# A nanobody against a Nocardioides response regulator

The nanobody covers a largely nonpolar helix and nearby loops on its target, a DNA-binding NarL/FixJ family response regulator from Nocardioides. All structures and binding outcomes here are computed, and none comes from an assay.

Target: MIRVVIADDHVLVRMGIGTILGEQRDITVCGSAGTGEDAVALARTLAPDVVLLDLSMPGCGGLAAAAEIVAANAGVHVLVHTCHGAPALIRAALAVGATGYLFKGADAGQIVDAVRAVHRGDVWLCPAAATALADDLLIEDSRPPRNRGGRPRHRRGPWVRRPTR

Starting nanobody: QVQLQESGGGLVQPGGSLRLSCAASGSIFGIYVMGWYRQAPGKQRELVAAINSYGSTYYADSVKGRFTISRDNAKNTVYLQMNSLKPEDTAVYYCTAYDSVTNTEYWGQGTQVTVSS

This is the structural model for those sequences.
């Protein structure tokens, strides 16, 4: 039985996602929170397997809540569920220890798959988030290396990442 | 794409009762939650009650014990039984349906409830 806390400031979102998850025989919603502070408190007191967390909640903010939940609660996985898809935000969520990133508008199957994946200890990214990170890596590969001696004309021609081997 | 048809509003004396109903039609397969908002003149919209397809409910603190939401899943219709009505309950009541998969809220046109002597 995968125990889930849903954290989102919108009551209908919490009820709707709770309905989708509650249809699964292996998943139960054990709590819900409308603020980041309440999500942190419920993670501590309920010790869920997964916190499904909106990043735009009022209070201390969703990213700060994710960091605190992960840092304070061994075995609790954070699955981000948000409208925001900027690559910097996706990277920041992963850096604080979230193991899943799911956009609002994902279908019921994607939501359920993400919960099961993060509970197994997998990193789960919805296709749009994975695409955003992949595109960001391609842009980063195109930039000149930050600390490459400062004199590009004698080091080499165009900045190219491909190895000669 | 989702249509919501409301009925049951009107004028009632304090202490009276009304029953609102709202039927959903159209592309309803992603609609797991239905409910009622209300908005009084000059005030922000307030979620009054909601119900999911399994019968789990939400009530605003201001209506607990007086209002009861129920659902007929076969008809995709929700009802709001409003008892012990107070002048403070005077508002336009909007049916809402929430598509959890697309994160989309659908709204009815609203029905006026007036509680006055």
């Amino acid at each position: 039985m995968i125990r889930v806390v849903i954290a989102d400031d919108h009551v209908l979102v919490r009820m709707g996602i709770g309905t989708i998850l509650g249809e699964q025989r292996d998943i139960t919603v054990c709590g819900s929170a409308g603020t980041g502070e309440d999500a942190v408190a419920l993670a501590r007191t309920l010790a869920p397997d997964v916190v499904l967390l909106d990043l735009s909640m009022p209070g201390c903010g969703g990213l700060a809540a994710a960091a605190e939940i992960v840092a304070a609660n061994a075995g609790v996985h954070v699955l981000v569920h948000t409208c925001h898809g900027a690559p910097a935000l996706i990277r920041a969520a992963l850096a604080v220890g979230a193991t899943g990133y799911l956009f609002k508008g994902a279908d019921a199957g994607q939501i359920v798959d993400a919960v099961r994946a993060v509970h197994r200890g997998d990193v789960w990214l919805c296709p749009a988030a994975a695409t955003a990170l992949a595109d960001d890596l391609l842009i980063e590969d195109s930039r000149p290396p930050r600390n490459r001696g400062g004199r590009p004309r004698h080091r080499r021609g165009p900045w190219v990442r491909r190895p000669t081997r | 794409q989702v249509q919501l048809q409301e009925s049951g509003g009107g004028l009632v004396q304090p202490g009276g009762s009304l029953r609102l109903s709202c039927a959903a039609s159209g592309s309803i397969f992603g609609i797991y939650v239905m409910g009622w908002y209300r908005q009084a003149p000059g005030k922000q919209r307030e979620l009054v009650a909601a119900i999911n397809s399994y019968g789990s409910t939400y009530y605003a603190d201001s209506v607990k014990g007086r209002f009861t939401i129920s659902r007929d899943n076969a008809k995709n219709t929700v009802y709001l039984q409003m008892n012990s009505l107070k002048p403070e309950d005077t508002a336009v009541y909007y049916c809402t349906a929430y598509d959890s998969v697309t994160n989309t809220e659908y709204w009815g046109q609203g029905t006026q409830v007036t509680v006055s002597s």

Numbering is sequential along each chain, not by an antibody scheme. Each mutant is made from the incumbent, the best design so far, and compared with it. Substituted residues always belong to the binder, and the residues they touch to the target.

## CDR2 and the aromatics along the helix

The first mutant has methionine in place of both Tyr32 and Tyr58, and isoleucine in place of Tyr98. Tyr32 rests on Ile20, Tyr58 on Val11 and Met15, and Tyr98 on Leu12 and Val13. Predicted binding is reduced. No reliable pose emerges, so the loss of broad aromatic surfaces is only a possible cause.

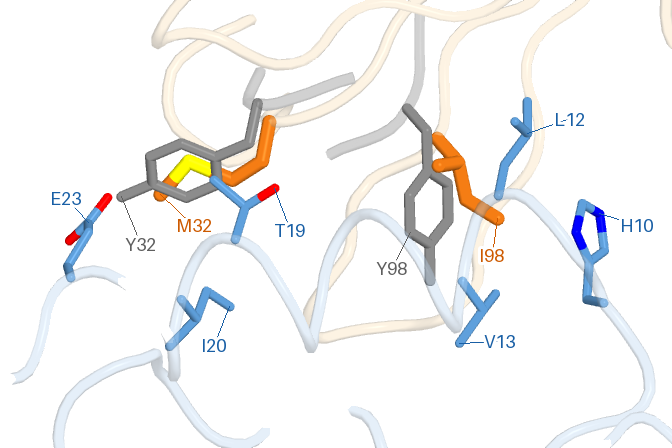
Isoleucine in place of Tyr98 and methionine in place of Tyr32 near Leu12, Val13 and Ile20, with old side chains gray, new ones orange and target residues blue. Each close-up shows one of several predicted models, with close polar atoms joined by dashes; the description keeps to bonds found in a majority of the models.

Next comes leucine in place of Tyr54, which lies against Thr19 and Glu23 and hydrogen-bonds to the latter. Computed binding goes up, making this the incumbent. Leucine packs against Thr19 and Gly22. Binder Asn52 gains a hydrogen bond to the Met15 backbone, while binder Asn103 leaves Lys104. The smaller side chain may let CDR2 settle closer to the helix.

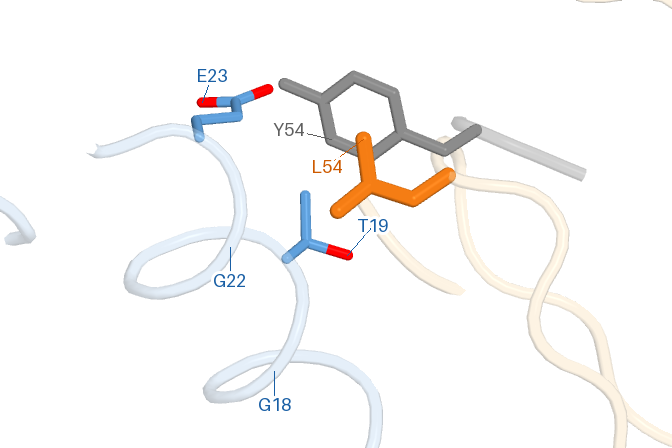
Leucine in place of Tyr54, beside target Thr19, Gly22 and Glu23.

Arginine in place of Tyr58 changes the side chain covering Val11 and Met15. This mutant scores far below the incumbent. Its pose is uncertain, but a charged group probably suits that nonpolar patch poorly.

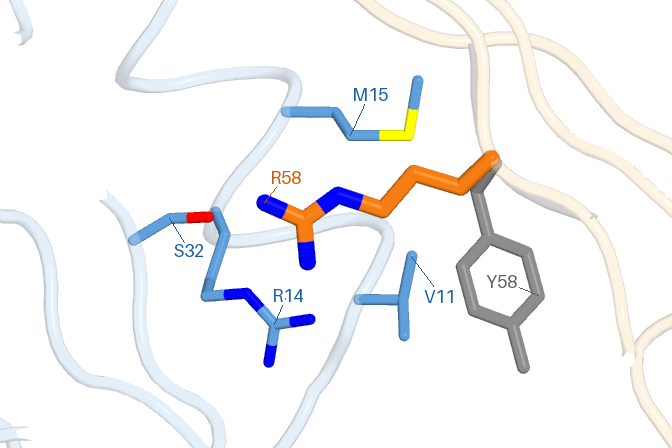
Arginine in place of Tyr58, laid onto the earlier pose near target Val11, Arg14 and Met15.

With glutamine in place of Leu54, which touches Thr19 and Gly22, predicted binding is reduced. Glutamine only grazes the helix, and binder Asn52 loses its bond to the Met15 backbone. A flexible amide seems to pack less well here than leucine.

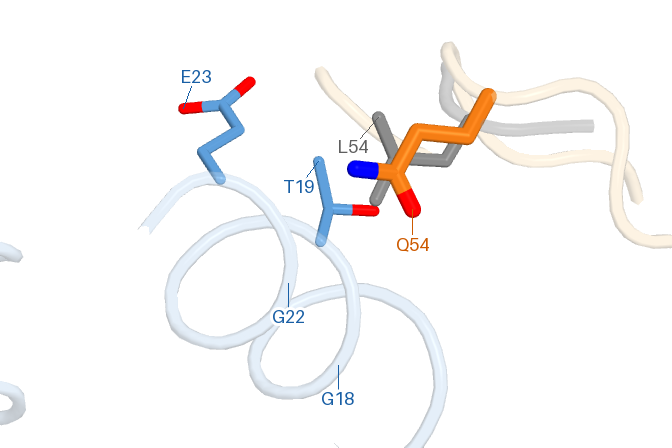
Glutamine in place of Leu54, beside target Gly18, Thr19, Gly22 and Glu23.

## CDR3, the start of the helix and the adjoining loop

One mutant combines asparagine in place of Thr57, histidine in place of Tyr98 and arginine in place of Ser100. Tyr98 covers Leu12 and Val13, whereas Thr57 only brushes Met15, and Ser100 skims Gly16 and Ile20. Computed binding goes down sharply. Without a dependable pose, the cause stays open.

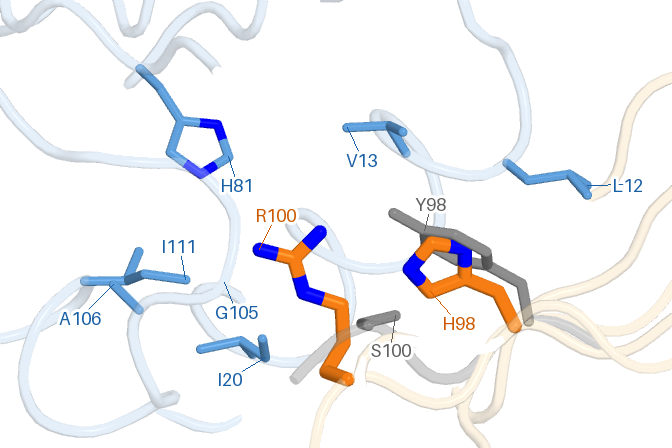
Arginine in place of Ser100 and histidine in place of Tyr98, laid onto the earlier pose near target Leu12, Val13 and Ile20.

Another has leucine in place of Tyr98 and asparagine in place of Ser100 at those same contacts, plus valine in place of Ala50, which sits against Met15. It underperforms badly in silico and cannot be placed with confidence. Crowding at Met15 and loss of the ring are both plausible causes.

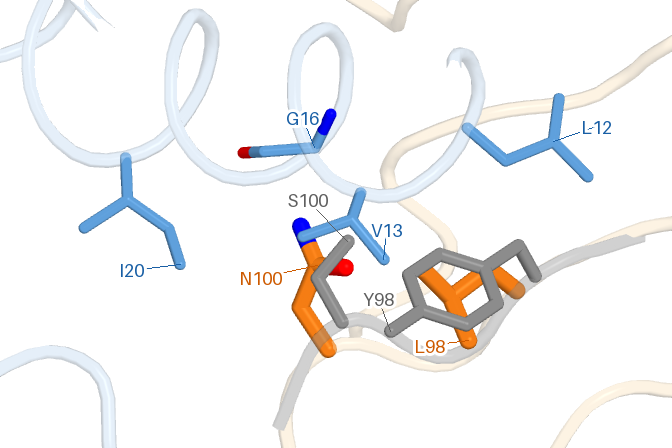
Leucine in place of Tyr98 and asparagine in place of Ser100, laid onto the earlier pose near target Leu12, Val13, Gly16 and Ile20.

Glycine in place of Thr102 and tyrosine in place of Thr104 alter two residues with no lasting target contact. Predicted binding is improved, and both substitutions carry forward. Glycine just reaches Gly105, tyrosine finds no steady partner, and binder Asn103 returns to target Lys104. These contacts explain little, though CDR3 may adopt a more favorable shape.

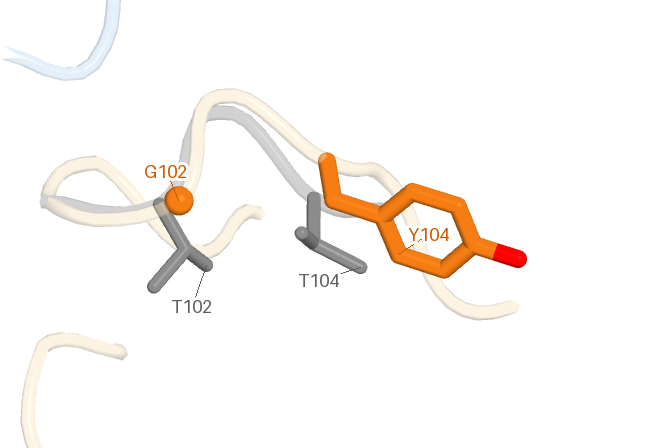
Tyrosine in place of Thr104 and glycine in place of Thr102, with no target residue near enough to draw.

The next mutant puts isoleucine in place of Tyr98, over Leu12 and Val13, and leucine in place of Val101, which grazes Gly105 and Ala106. It scores far below the incumbent. Leu101 reaches Ala106, Asp107 and Ile111, and binder Asn103 moves to Gly105, but Ile98 keeps only Leu12 and binder Asn52 loses Met15. The added contacts apparently cannot offset losses on the main helix.

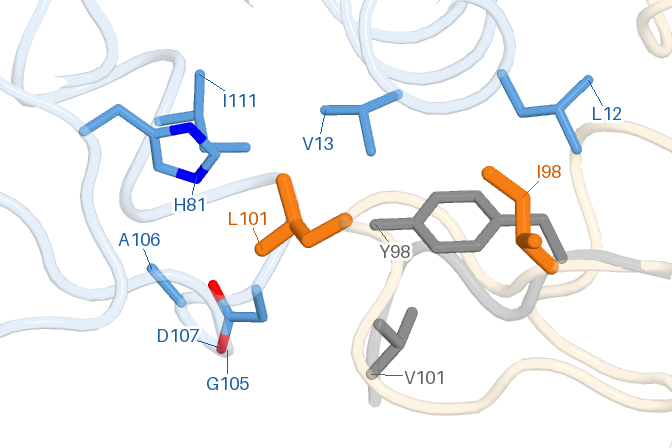
Leucine in place of Val101 and isoleucine in place of Tyr98 near target Leu12, Ala106 and Ile111, with the old binder laid onto the new pose.

Isoleucine in place of Tyr98 recurs, now with aspartate in place of Asn103, which leans on Lys104. Computed binding drops steeply. Asp103 touches Lys104 and Gly105 without a salt bridge, and binder Tyr37 and Val101 gain packing. Again Ile98 misses Val13 and binder Asn52 leaves Met15, which casts suspicion on the shared substitution without isolating it.

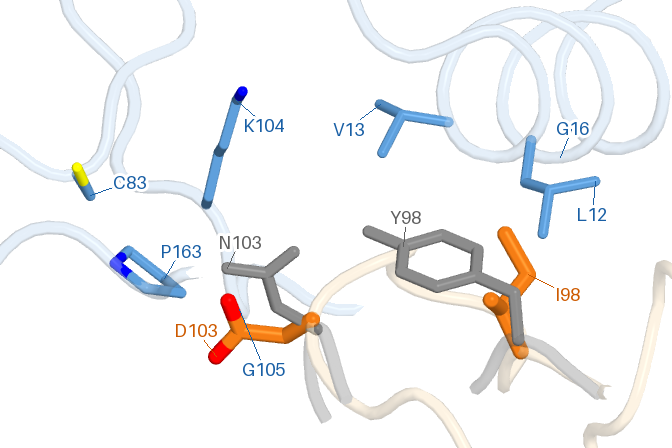
Aspartate in place of Asn103 and isoleucine in place of Tyr98, near target Leu12, Val13, Lys104 and Gly105.

Histidine in place of Tyr98, the cover for Leu12 and Val13, now appears alone. Predicted binding is reduced. Histidine holds only Leu12 and the pose shifts, bringing binder Ser100 onto Gly16 and Ile20 while binder Tyr32 leaves Thr19 and Ile20. The smaller, more polar ring probably cannot span both of tyrosine's partners.

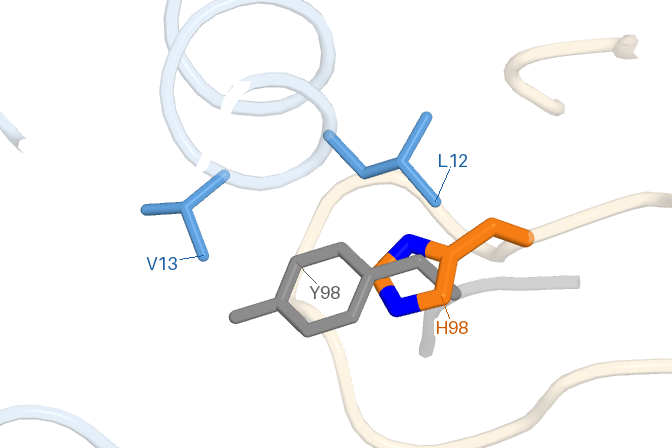
Histidine in place of Tyr98, beside target Leu12 and Val13.

At the same site, arginine in place of Tyr98 comes with threonine in place of Ser53, which lightly touches Thr19. The pair underperforms in silico. Thr53 stays peripheral. Arg98 packs against Leu12 and hydrogen-bonds to its backbone but misses Val13, and binder Glu105 loses its hydrogen bond to His10. The new bond seems a poor trade for aromatic packing.

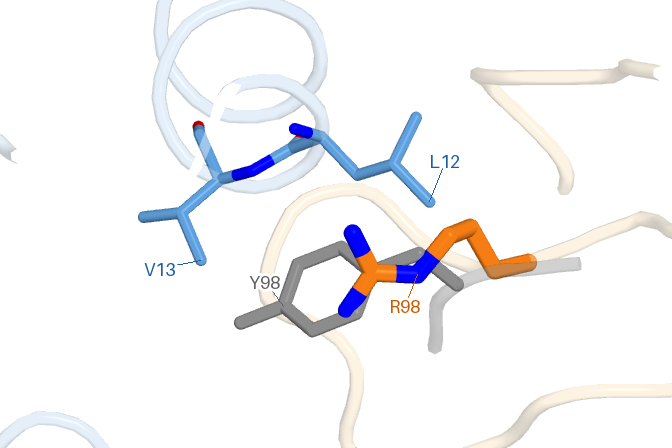
Arginine in place of Tyr98, beside target Leu12 and Val13.

## The CDRs around target Met15, Thr19 and Glu23

With glutamate in place of Ser56, a residue just within reach of Met15, predicted binding is essentially unchanged and the incumbent stays. Glutamate makes the same faint contact, although binder Leu54 slips off Gly22. The charge probably faces solvent.

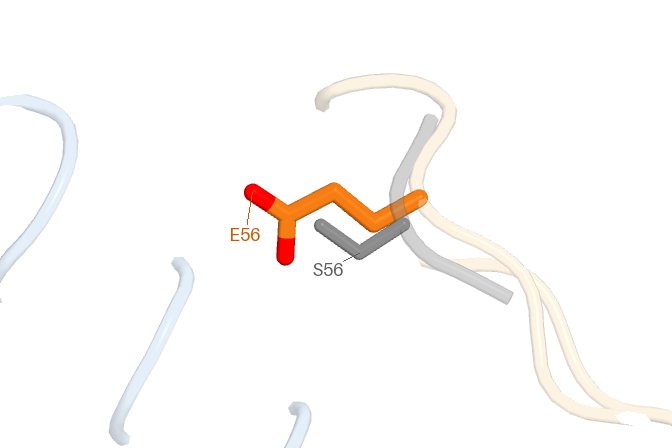
Glutamate in place of Ser56, with no target residue near enough to draw.

The following mutant carries glutamine in place of Asn52, glycine in place of Ser53 and leucine in place of Asn103. Asn52 hydrogen-bonds to Thr19 and the Met15 backbone, Ser53 brushes Thr19, and Asn103 rests on Lys104. Computed binding goes far down, with no trustworthy pose. A longer amide could disrupt the bonds of Asn52, but the substitutions cannot be separated.

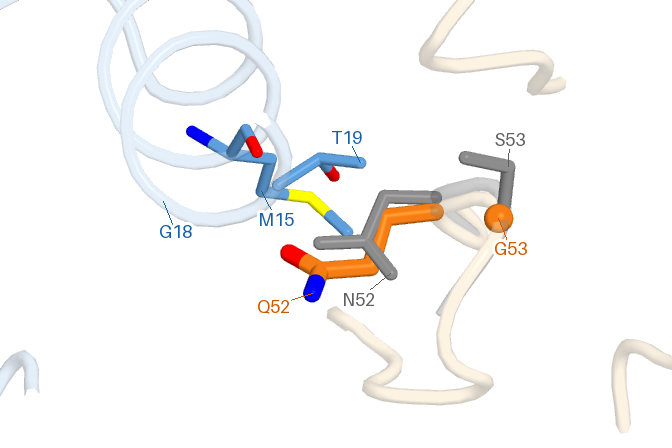
Glutamine in place of Asn52 and glycine in place of Ser53, near target Met15, Gly18 and Thr19.

Lysine in place of Tyr32 arrives with tyrosine in place of Leu54 and arginine in place of Val101. Tyr32 lies on Thr19 and Ile20, Leu54 lies on Thr19 and Gly22, and Val101 skims Gly105 and Ala106. This mutant scores far above the incumbent and replaces it.

In a shifted pose, Lys32 keeps the old packing and adds a salt bridge to Glu23, Tyr54 covers Thr19 and Glu23, and Arg101 only grazes the loop around Asp107. Binder Thr96 gains Leu12 and binder Tyr98 gains Gly16, while binder Asn52 trades Met15 for packing on Thr19 and binder Asn103 leaves Lys104. The salt bridge is a plausible contributor, but no substitution is isolated. Tyr54, earlier outscored by leucine, may suit the new pose or simply be carried along.

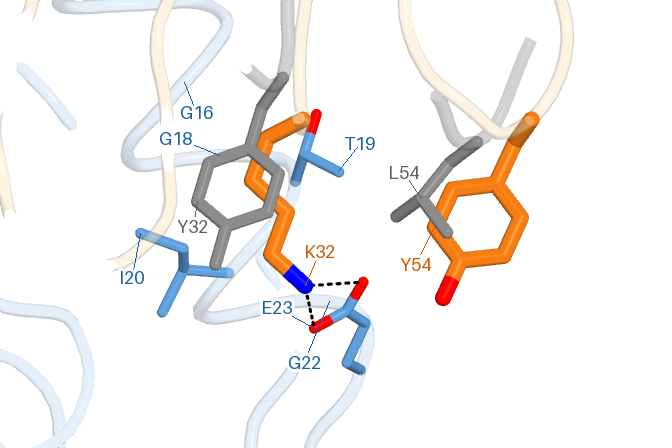
Lysine in place of Tyr32 and tyrosine in place of Leu54, near target Thr19, Ile20 and Glu23.

Phenylalanine in place of Val33, which sits against Leu12 and Met15, is paired with leucine in place of Ser56, at the fringe of Met15. Predicted binding is greatly reduced and the pose is unresolved. Since position 56 tolerates glutamate, crowding by the new ring seems the likelier cause.

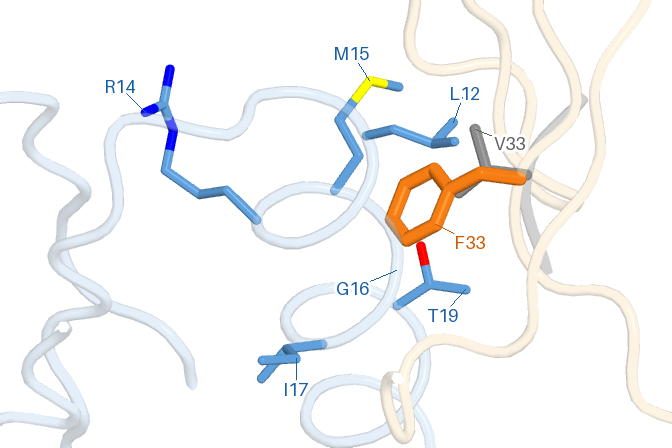
Phenylalanine in place of Val33, laid onto the earlier pose near target Leu12, Met15 and Gly16.

A further mutant has tryptophan in place of both Lys32 and Thr96, and tyrosine in place of Val33. Lys32 pairs with Glu23, Thr96 touches Leu12, and Val33 meets Leu12 and Met15. It underperforms heavily in silico, with no credible pose. Excess bulk and the lost salt bridge could both contribute.

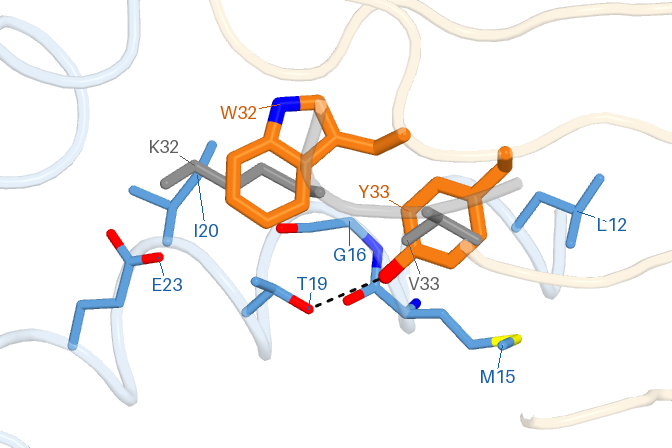
Tyrosine in place of Val33 and tryptophan in place of Lys32, near target Leu12, Met15, Ile20 and Glu23.

## The whole interface

The best design has lysine in place of Tyr32, arginine in place of Val101, glycine in place of Thr102 and tyrosine in place of Thr104. Its predicted binding is far above the starting nanobody's, and its interface is confidently modelled. Binder Tyr104 now lies against His10 and Val13, and binder Ser100 shares a backbone hydrogen bond with Ala108.

Final nanobody: QVQLQESGGGLVQPGGSLRLSCAASGSIFGIKVMGWYRQAPGKQRELVAAINSYGSTYYADSVKGRFTISRDNAKNTVYLQMNSLKPEDTAVYYCTAYDSRGNYEYWGQGTQVTVSS

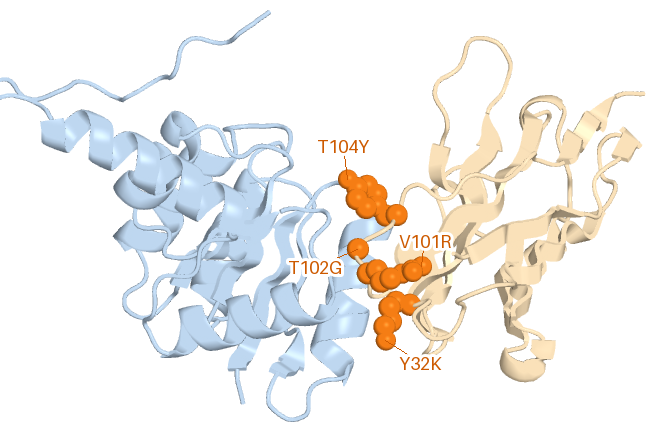
The final complex, with the target pale blue, the binder pale orange and side chains that differ from the start as orange spheres.

The predictions favor a binder that covers the nonpolar start of the helix with aromatic rings: Tyr58 over target Val11 and Met15, and Tyr98 over target Leu12 and Val13. Every mutant lacking either ring scores lower. Between them, compact Val33 and Ala50 appear to leave room for the helix.

Farther along, they favor binder Asn52 hydrogen-bonded to Thr19, leucine or tyrosine at position 54, and a combination that sets Lys32 against Glu23. In CDR3, Gly102 and Tyr104 are favored as a pair. The predictions argue against arginine at 58, glutamine at 54, probably large rings at 33, and loop contacts gained at the expense of the main helix.